Substitutions in a minibinder against ribosomal protein uL13

The target was the bacterial large ribosomal subunit protein uL13: MNTKTTFEGIESSERNWHLVDASGLPIGRLASEIAQILRGKHKPQYAPHLDVGDHVVVINASKISITSKKSEQKMYHSHSGFPGGIKSESFNSLRQRKPEKIIERAVWGMLPKNRLGRSILKKLHIYADSNHPHQSQDPKELSFNIKKVEENG

The starting minibinder was: DVEEEGYAVYYKLLEAGNADLKEDAIEQVSKIVLNAVAELPEGDYEKMDELIVFVDYMLIHIEELAEGIEEANEHHHH

The predicted pose of the binder on its target:
């Protein structure tokens, strides 16, 4: 008999749904806070080998920020021998074309890189704008004590 | 230097020209960056953001490189 390893330490009905507005929040700090909720570190049932975390719905991913303008404007260059030539891109460019991926990858980087981590990551739901399809779950707004990044003109 | 190590993984994938190596490259870059984050002084959020942006950049471009390799292999006879 084949028995798959399960990581679930609680019933589905014991998982809460949270709503997070990413607008103006720094990506590293936000991703760290999201990862803690996804892992369930805020719960007494938490154990490093169990998936007892909650669902997190992130909206306005296209408006995610970073802590310094220097880091936002830094250009990353890749030297390509493939068709398409040289690639050059900043955080601002990445945010514009793949805003959901940016947050997903940041959170994934703070999770275990195994089946447990992939299971945890499935509870993260990211949307570029303010629309999401989880209204029936009634996700509750979650506030972090994080200062928003001020934009200077 | 974390960026030098990350780019080394990226260029190794590019030189190999083999999209099957994508997941290994992703794991290698993630380990490099995660280890660097773990060594940061507590509260160094600016440096944490820099490392997170770097890993996001690298992982997205590794995936796009692998897609480009697969597309080239399907059409390289034209």
């Amino acid at each position: 008999m084949n028995t798959k390893t399960t990581f679930e330490g609680i019933e589905s009905s014991e998982r809460n749904w949270h709503l997070v507005d990413a607008s103006g929040l720094p990506i590293g700090r936000l991703a760290s806070e999201i990862a803690q909720i996804l892992r369930g570190k805020h719960k007494p049932q938490y154990a490093p080998h169990l998936d007892v975390g909650d669902h997190v719905v992130v909206i306005n991913a296209s408006k995610i920020s970073i802590t310094s303008k220097k880091s936002e404007q830094k250009m990353y260059h890749s030297h390509s021998g493939f068709p398409g030539g040289i690639k050059s891109e900043s955080f601002n460019s990445l945010r514009q074309r793949k805003p959901e991926k940016i947050i997903e990858r940041a959170v994934w980087g703070m999770l275990p890189k195994n089946r447990l981590g992939r299971s945890i990551l499935k509870k993260l739901h990211i949307y570029a704008d303010s629309n999401h399809p989880h209204q029936s779950q009634d996700p509750k707004e979650l506030s972090f004590n994080i200062k928003k990044v001020e934009e200077n003109g | 230097d974390v960026e030098e190590e990350g780019y080394a993984v990226y260029y190794k994938l590019l030189e190999a020209g083999n999209a099957d190596l994508k997941e290994d490259a992703i794991e290698q870059v993630s380990k490099i960056v995660l280890n660097a984050v773990a060594e940061l002084p507590e509260g160094d959020y600016e440096k944490m953001d820099e490392l997170i942006v770097f890993v996001d950049y690298m992982l997205i471009h590794i995936e796009e490189l692998a897609e480009g390799i697969e597309e080239a292999n399907e059409h390289h006879h034209h």

All structures and binding effects described here were computed, and it would take experiments to confirm them.

Trial 1 made the substitution H61K in the binder's third helix, and predicted binding was weaker. H61 had hydrogen-bonded to target E89. Lysine might seem a natural partner for glutamate, but the variant could not be placed reliably on the target, so a preference for a ring here was only a guess. The starting design remained the baseline.

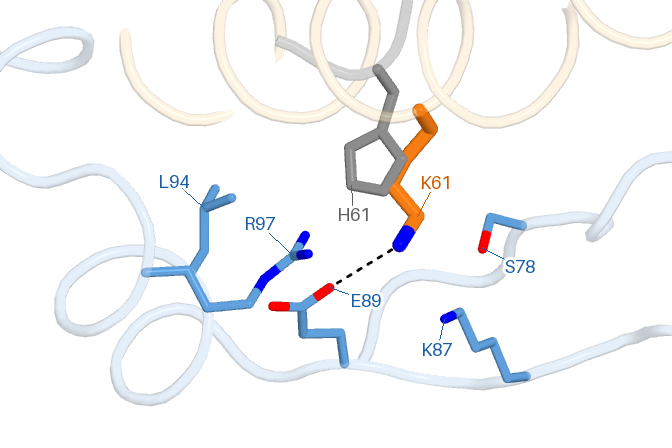
H61K near target S78, K87 and E89, with the old side chain gray, the new one orange and target residues blue. These views use one predicted model apiece and draw its polar contacts as dashes; the discussion ignores those that don't recur across predictions.

Trial 2 combined Y11T in the first helix with Y57Q in the third, and predicted affinity was far lower. Binder Y11 had rested on target H79, while Y57 lay against target Y76 and E89 and hydrogen-bonded to the Y76 backbone. No dependable complex emerged. Losing broad aromatic surfaces was a plausible cause, though either substitution could have been responsible, and both were dropped.

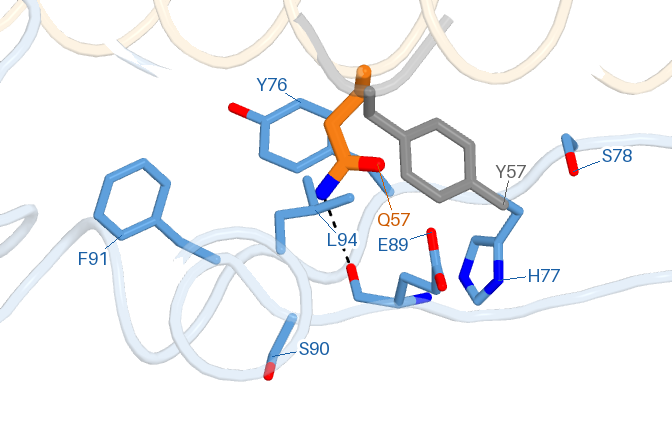
Y57Q beside target Y76, E89 and F91.

In trial 3, F54L in the third helix left predicted binding about the same. Leucine touched target Y76 as phenylalanine had, suggesting that this hydrophobic contact did not require a ring. The baseline kept F54.

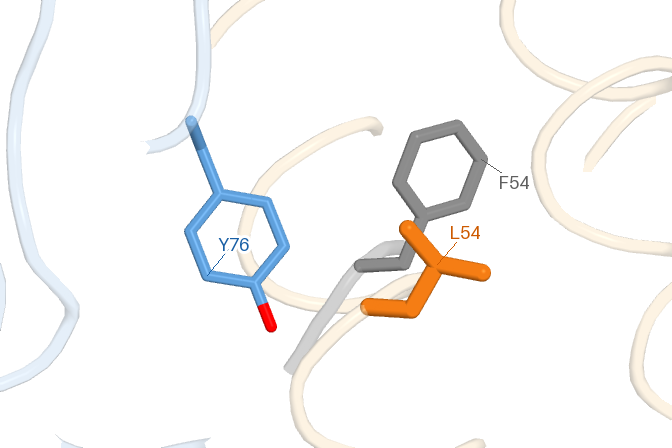
F54L next to target Y76.

Trial 4 introduced D56V, also in the third helix, which was computed to be favorable and entered the baseline. Aspartate had touched target I102 and hydrogen-bonded to the backbone of A106. Valine gave up that bond and nestled against target I102, R105 and A106. Burying a charge is costly, so this largely nonpolar patch probably suited valine better.

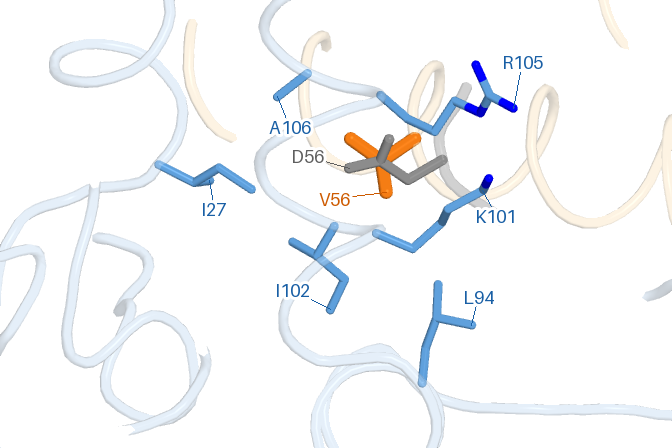
D56V among target I102, R105 and A106.

Trial 5 changed the same position with V56E, which was expected to hurt greatly. No reliable arrangement of the complex was found. Glutamate restored the negative charge on a longer side chain, supporting the inference that the site around target I102 and A106 favored something compact and nonpolar. Valine stayed.

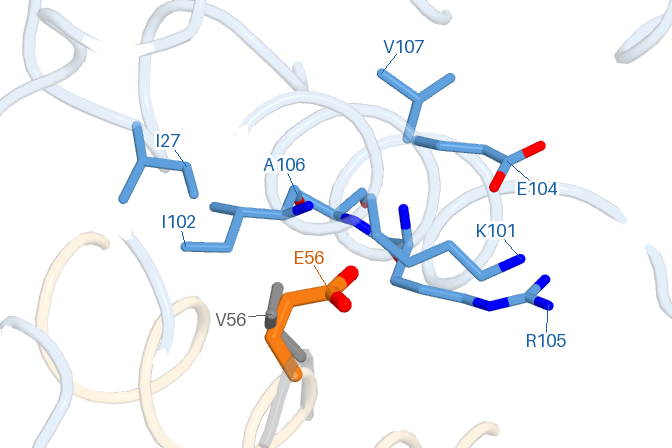
V56E laid onto the earlier design's pose, near target I102, R105 and A106.

Trial 6 paired L34M in the second helix with G68E in the third; predicted affinity was higher, and both were carried forward. Methionine touched target G109 and M110, just as leucine had. Glycine had only grazed the target's S80–F82 loop, whereas glutamate lay against F82 and formed a salt bridge with target K87. That added reach offered an explanation, but the trial did not separate the substitutions.

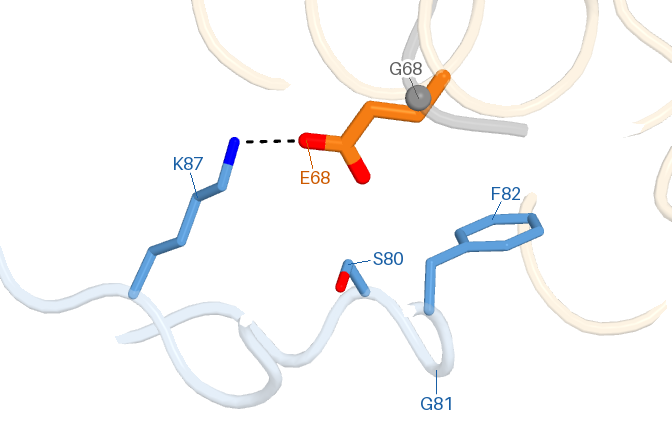
G68E with target S80, G81, F82 and K87.

With I60V and I69T in the third helix, the design in trial 7 was expected to be a much weaker binder and was set aside. Valine retained the contacts with target L94, K98 and K101, while threonine lost isoleucine's hold on target F82. Both substitutions reduced hydrophobic surface, so either might have contributed.

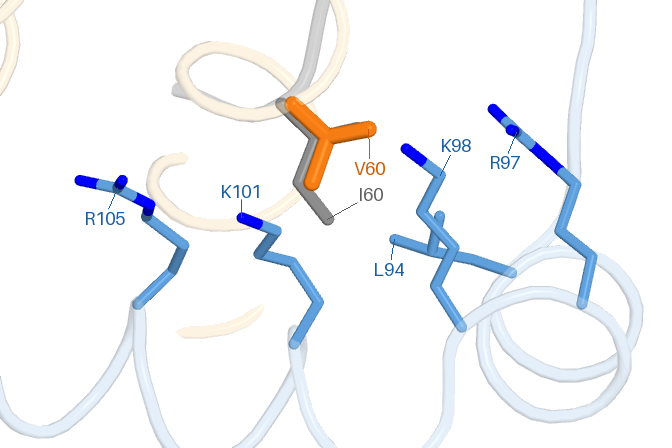
I60V facing target L94, K98 and K101.

Trial 8 tested D49A in the third helix, and predicted binding was far weaker. Aspartate had hydrogen-bonded to the backbone of target G28 and T67, and to the T67 side chain. Alanine's methyl group cannot make such bonds, and the variant had no trustworthy placement. D49, apparently a polar anchor, was retained.

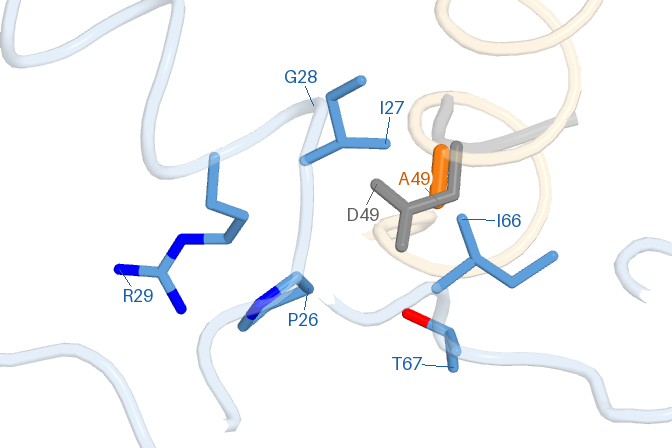
D49A superimposed on the earlier design's pose, near target G28 and T67.

In trial 9, V55M in the third helix was expected to help, and it joined the baseline. Valine had made no consistent contact, but the longer methionine reached target A106 and G109. Such small residues leave room on a helix surface, which a flexible nonpolar chain could plausibly fill. The gain came even though binder I26 and L59 lost contact with target W108.

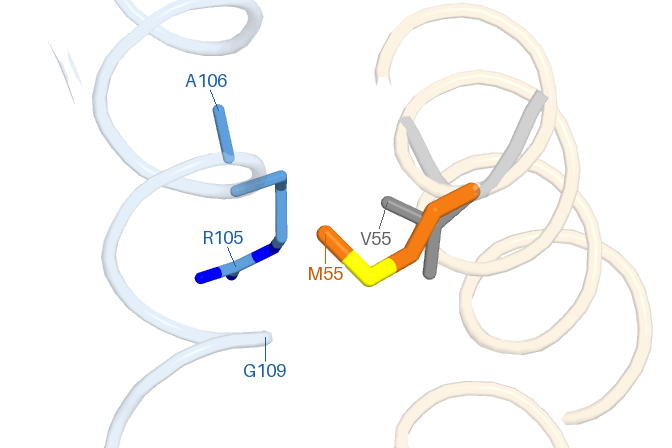
V55M alongside target R105, A106 and G109.

Trial 10 placed M48N early in the third helix, with essentially no change in predicted affinity. Methionine had leaned on target G28, whereas asparagine only brushed G28 and R29. This contact therefore seemed to matter much less than those of neighboring binder D49. The baseline was unchanged.

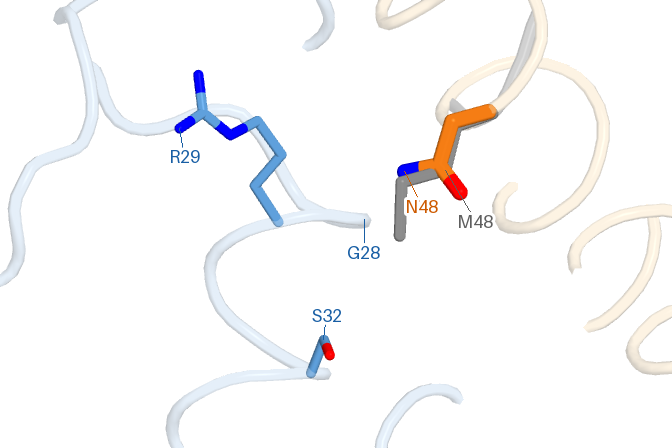
M48N near target G28, R29 and S32.

L14Y, in the first helix, was computed to be neutral in trial 11 and was not adopted. Leucine had touched target H79, S80 and G81, and tyrosine still met H79 and S80. Its larger ring and hydroxyl found no new partner.

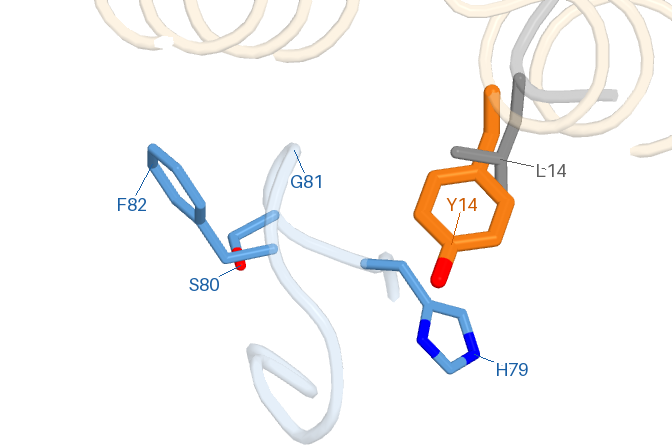
L14Y beside target H79, S80 and G81.

Trial 12 combined the reversal M34L with E64Q in the third helix, and predicted binding held about level, leaving the baseline in place. Leucine preserved the contact with target M110, while glutamine lost the salt bridges to target R97 and K98. Unless opposing effects cancelled, neither the methionine nor those bridges contributed much. Salt bridges often add little when water competes for the charges.

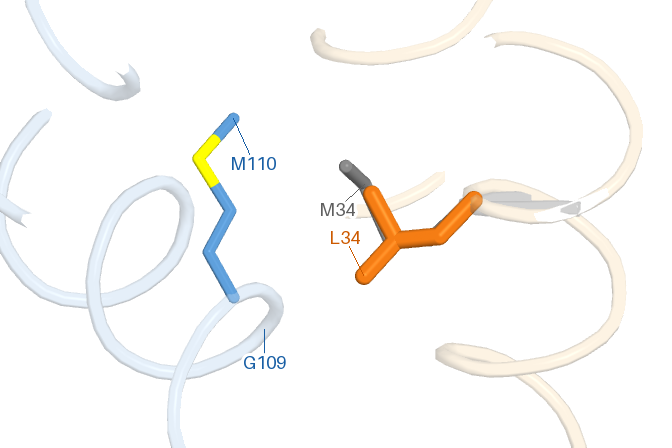
M34L next to target G109 and M110.

Trial 13 brought together I26M in the second helix and H61Y in the third. Predicted binding was stronger, making this the new baseline. Binder position 26 exchanged a contact with target K113 for contacts with R105 and W108. Histidine had hydrogen-bonded to target S78 and E89; tyrosine kept the E89 bond and spread against target Y76, H77 and S78. Both substitutions plausibly improved packing, and neither could be credited alone.

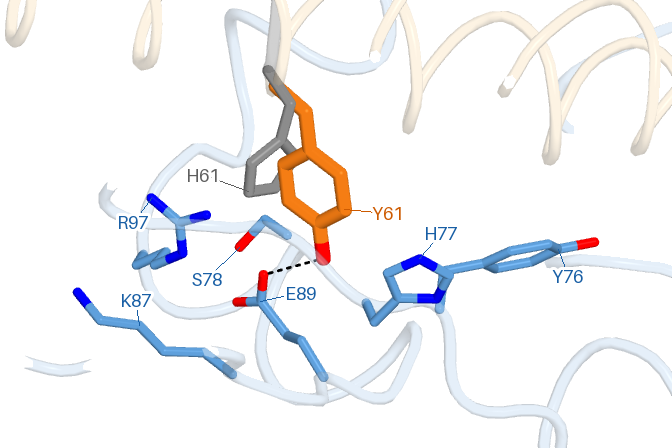
H61Y with target Y76, H77, S78 and E89.

In trial 14, Y7R in the first helix and I60L in the third were together computed to be unfavorable, and were discarded. Arginine preserved the hydrogen bond to the backbone of target H77 but lost tyrosine's packing against Y76 and H77. Leucine still met target L94 and K101, but traded K98 and I102 for R105. The missing ring, the altered branching or both may have loosened the fit.

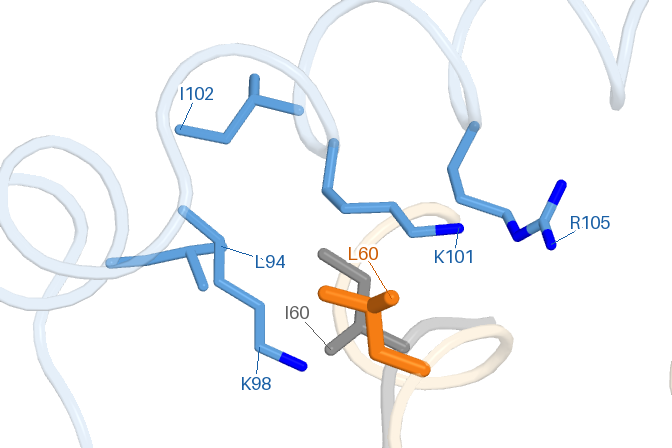
I60L among target L94, K98, K101, I102 and R105.

Trial 15 made M26L and D49A, and predicted affinity was much lower, so neither was kept. Methionine had lain against target R105 and W108, but the new complex was too uncertain to show what leucine did. Since D49A alone had been very damaging in trial 8, losing its bonds to target G28 and T67 was probably explanation enough.

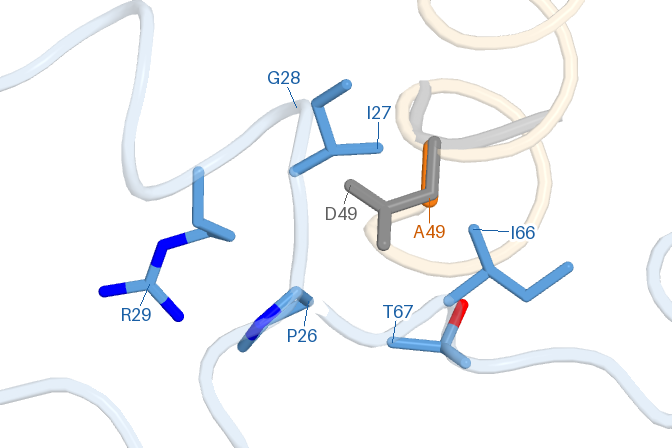
D49A overlaid on the earlier design's pose, with target I27, G28 and T67.

Trial 16 coupled E27Y in the second helix with D49G, a pair expected to hurt severely and not carried forward. The binder was modelled in a different pose. Tyrosine lost glutamate's contact with target K113, and glycine merely skimmed target I86 and S90 instead of engaging G28 and T67. The shift fitted an anchoring role for D49, although E27Y may have contributed.

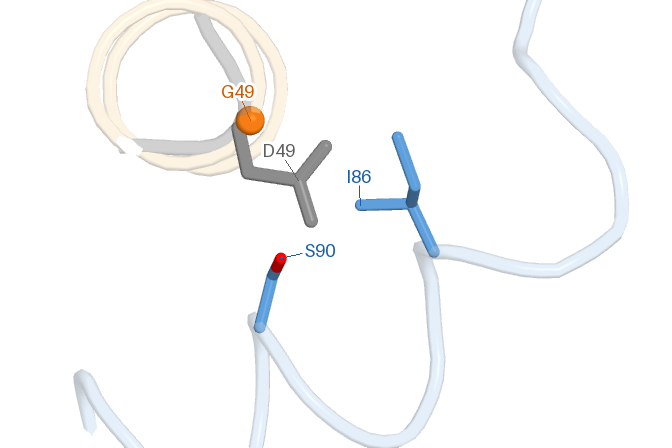
D49G with the old binder laid onto the new pose, near target I86 and S90.

Trial 17 reversed a charge in the first helix with E3K, and predicted affinity stayed about the same. Glutamate had formed a salt bridge with target K74 and a hydrogen bond with Y76. Lysine still touched Y76 but put a positive charge near K74. These contacts did not explain the absence of a penalty. The baseline kept E3.

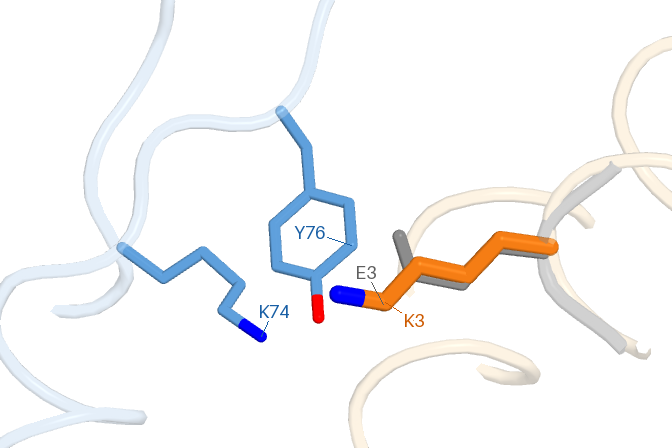
E3K beside target K74 and Y76.

The best design overall came from trial 13 and was expected to be a far stronger binder than the start. It carried I26M, L34M, V55M, D56V, H61Y and G68E: DVEEEGYAVYYKLLEAGNADLKEDAMEQVSKIVMNAVAELPEGDYEKMDELIVFMVYMLIYIEELAEEIEEANEHHHH

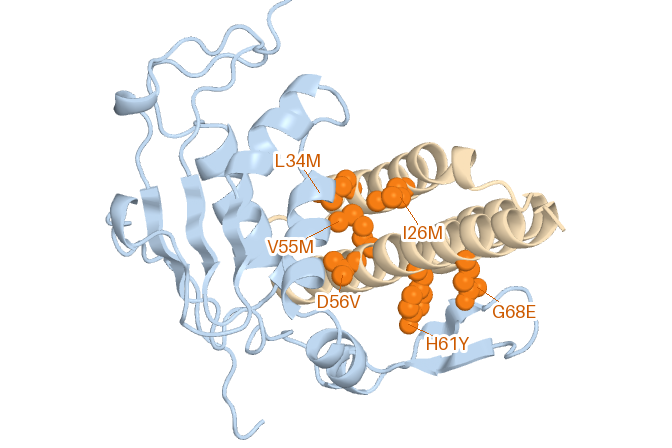
The whole final complex, with the target pale blue, the binder pale orange and side chains that differ from the start as orange spheres.

Against this target, the predictions favored an interface built around the binder's third helix. They favored aspartate at binder position 49, bonded to target G28 and T67; compact, nonpolar valine at 56, against target I102 and A106; and the longer methionine at 55, reaching target A106 and G109. Paired substitutions gave less direct support for tyrosines at binder positions 7, 11, 57 and 61 along the target's Y76–H79 strand, methionine at 26, isoleucines at 60 and 69, and glutamate at 68.

The predictions argued most clearly against removing the binder's D49 side chain or placing an acid at 56, and also against lysine at 61. Binder positions 3, 14, 48 and 54, and 34 and 64 together, tolerated the replacements tried. On the whole, predicted binding favored one well-placed polar anchor and closely fitted hydrophobic and aromatic side chains, while the salt bridges from binder E3 and E64 appeared dispensable.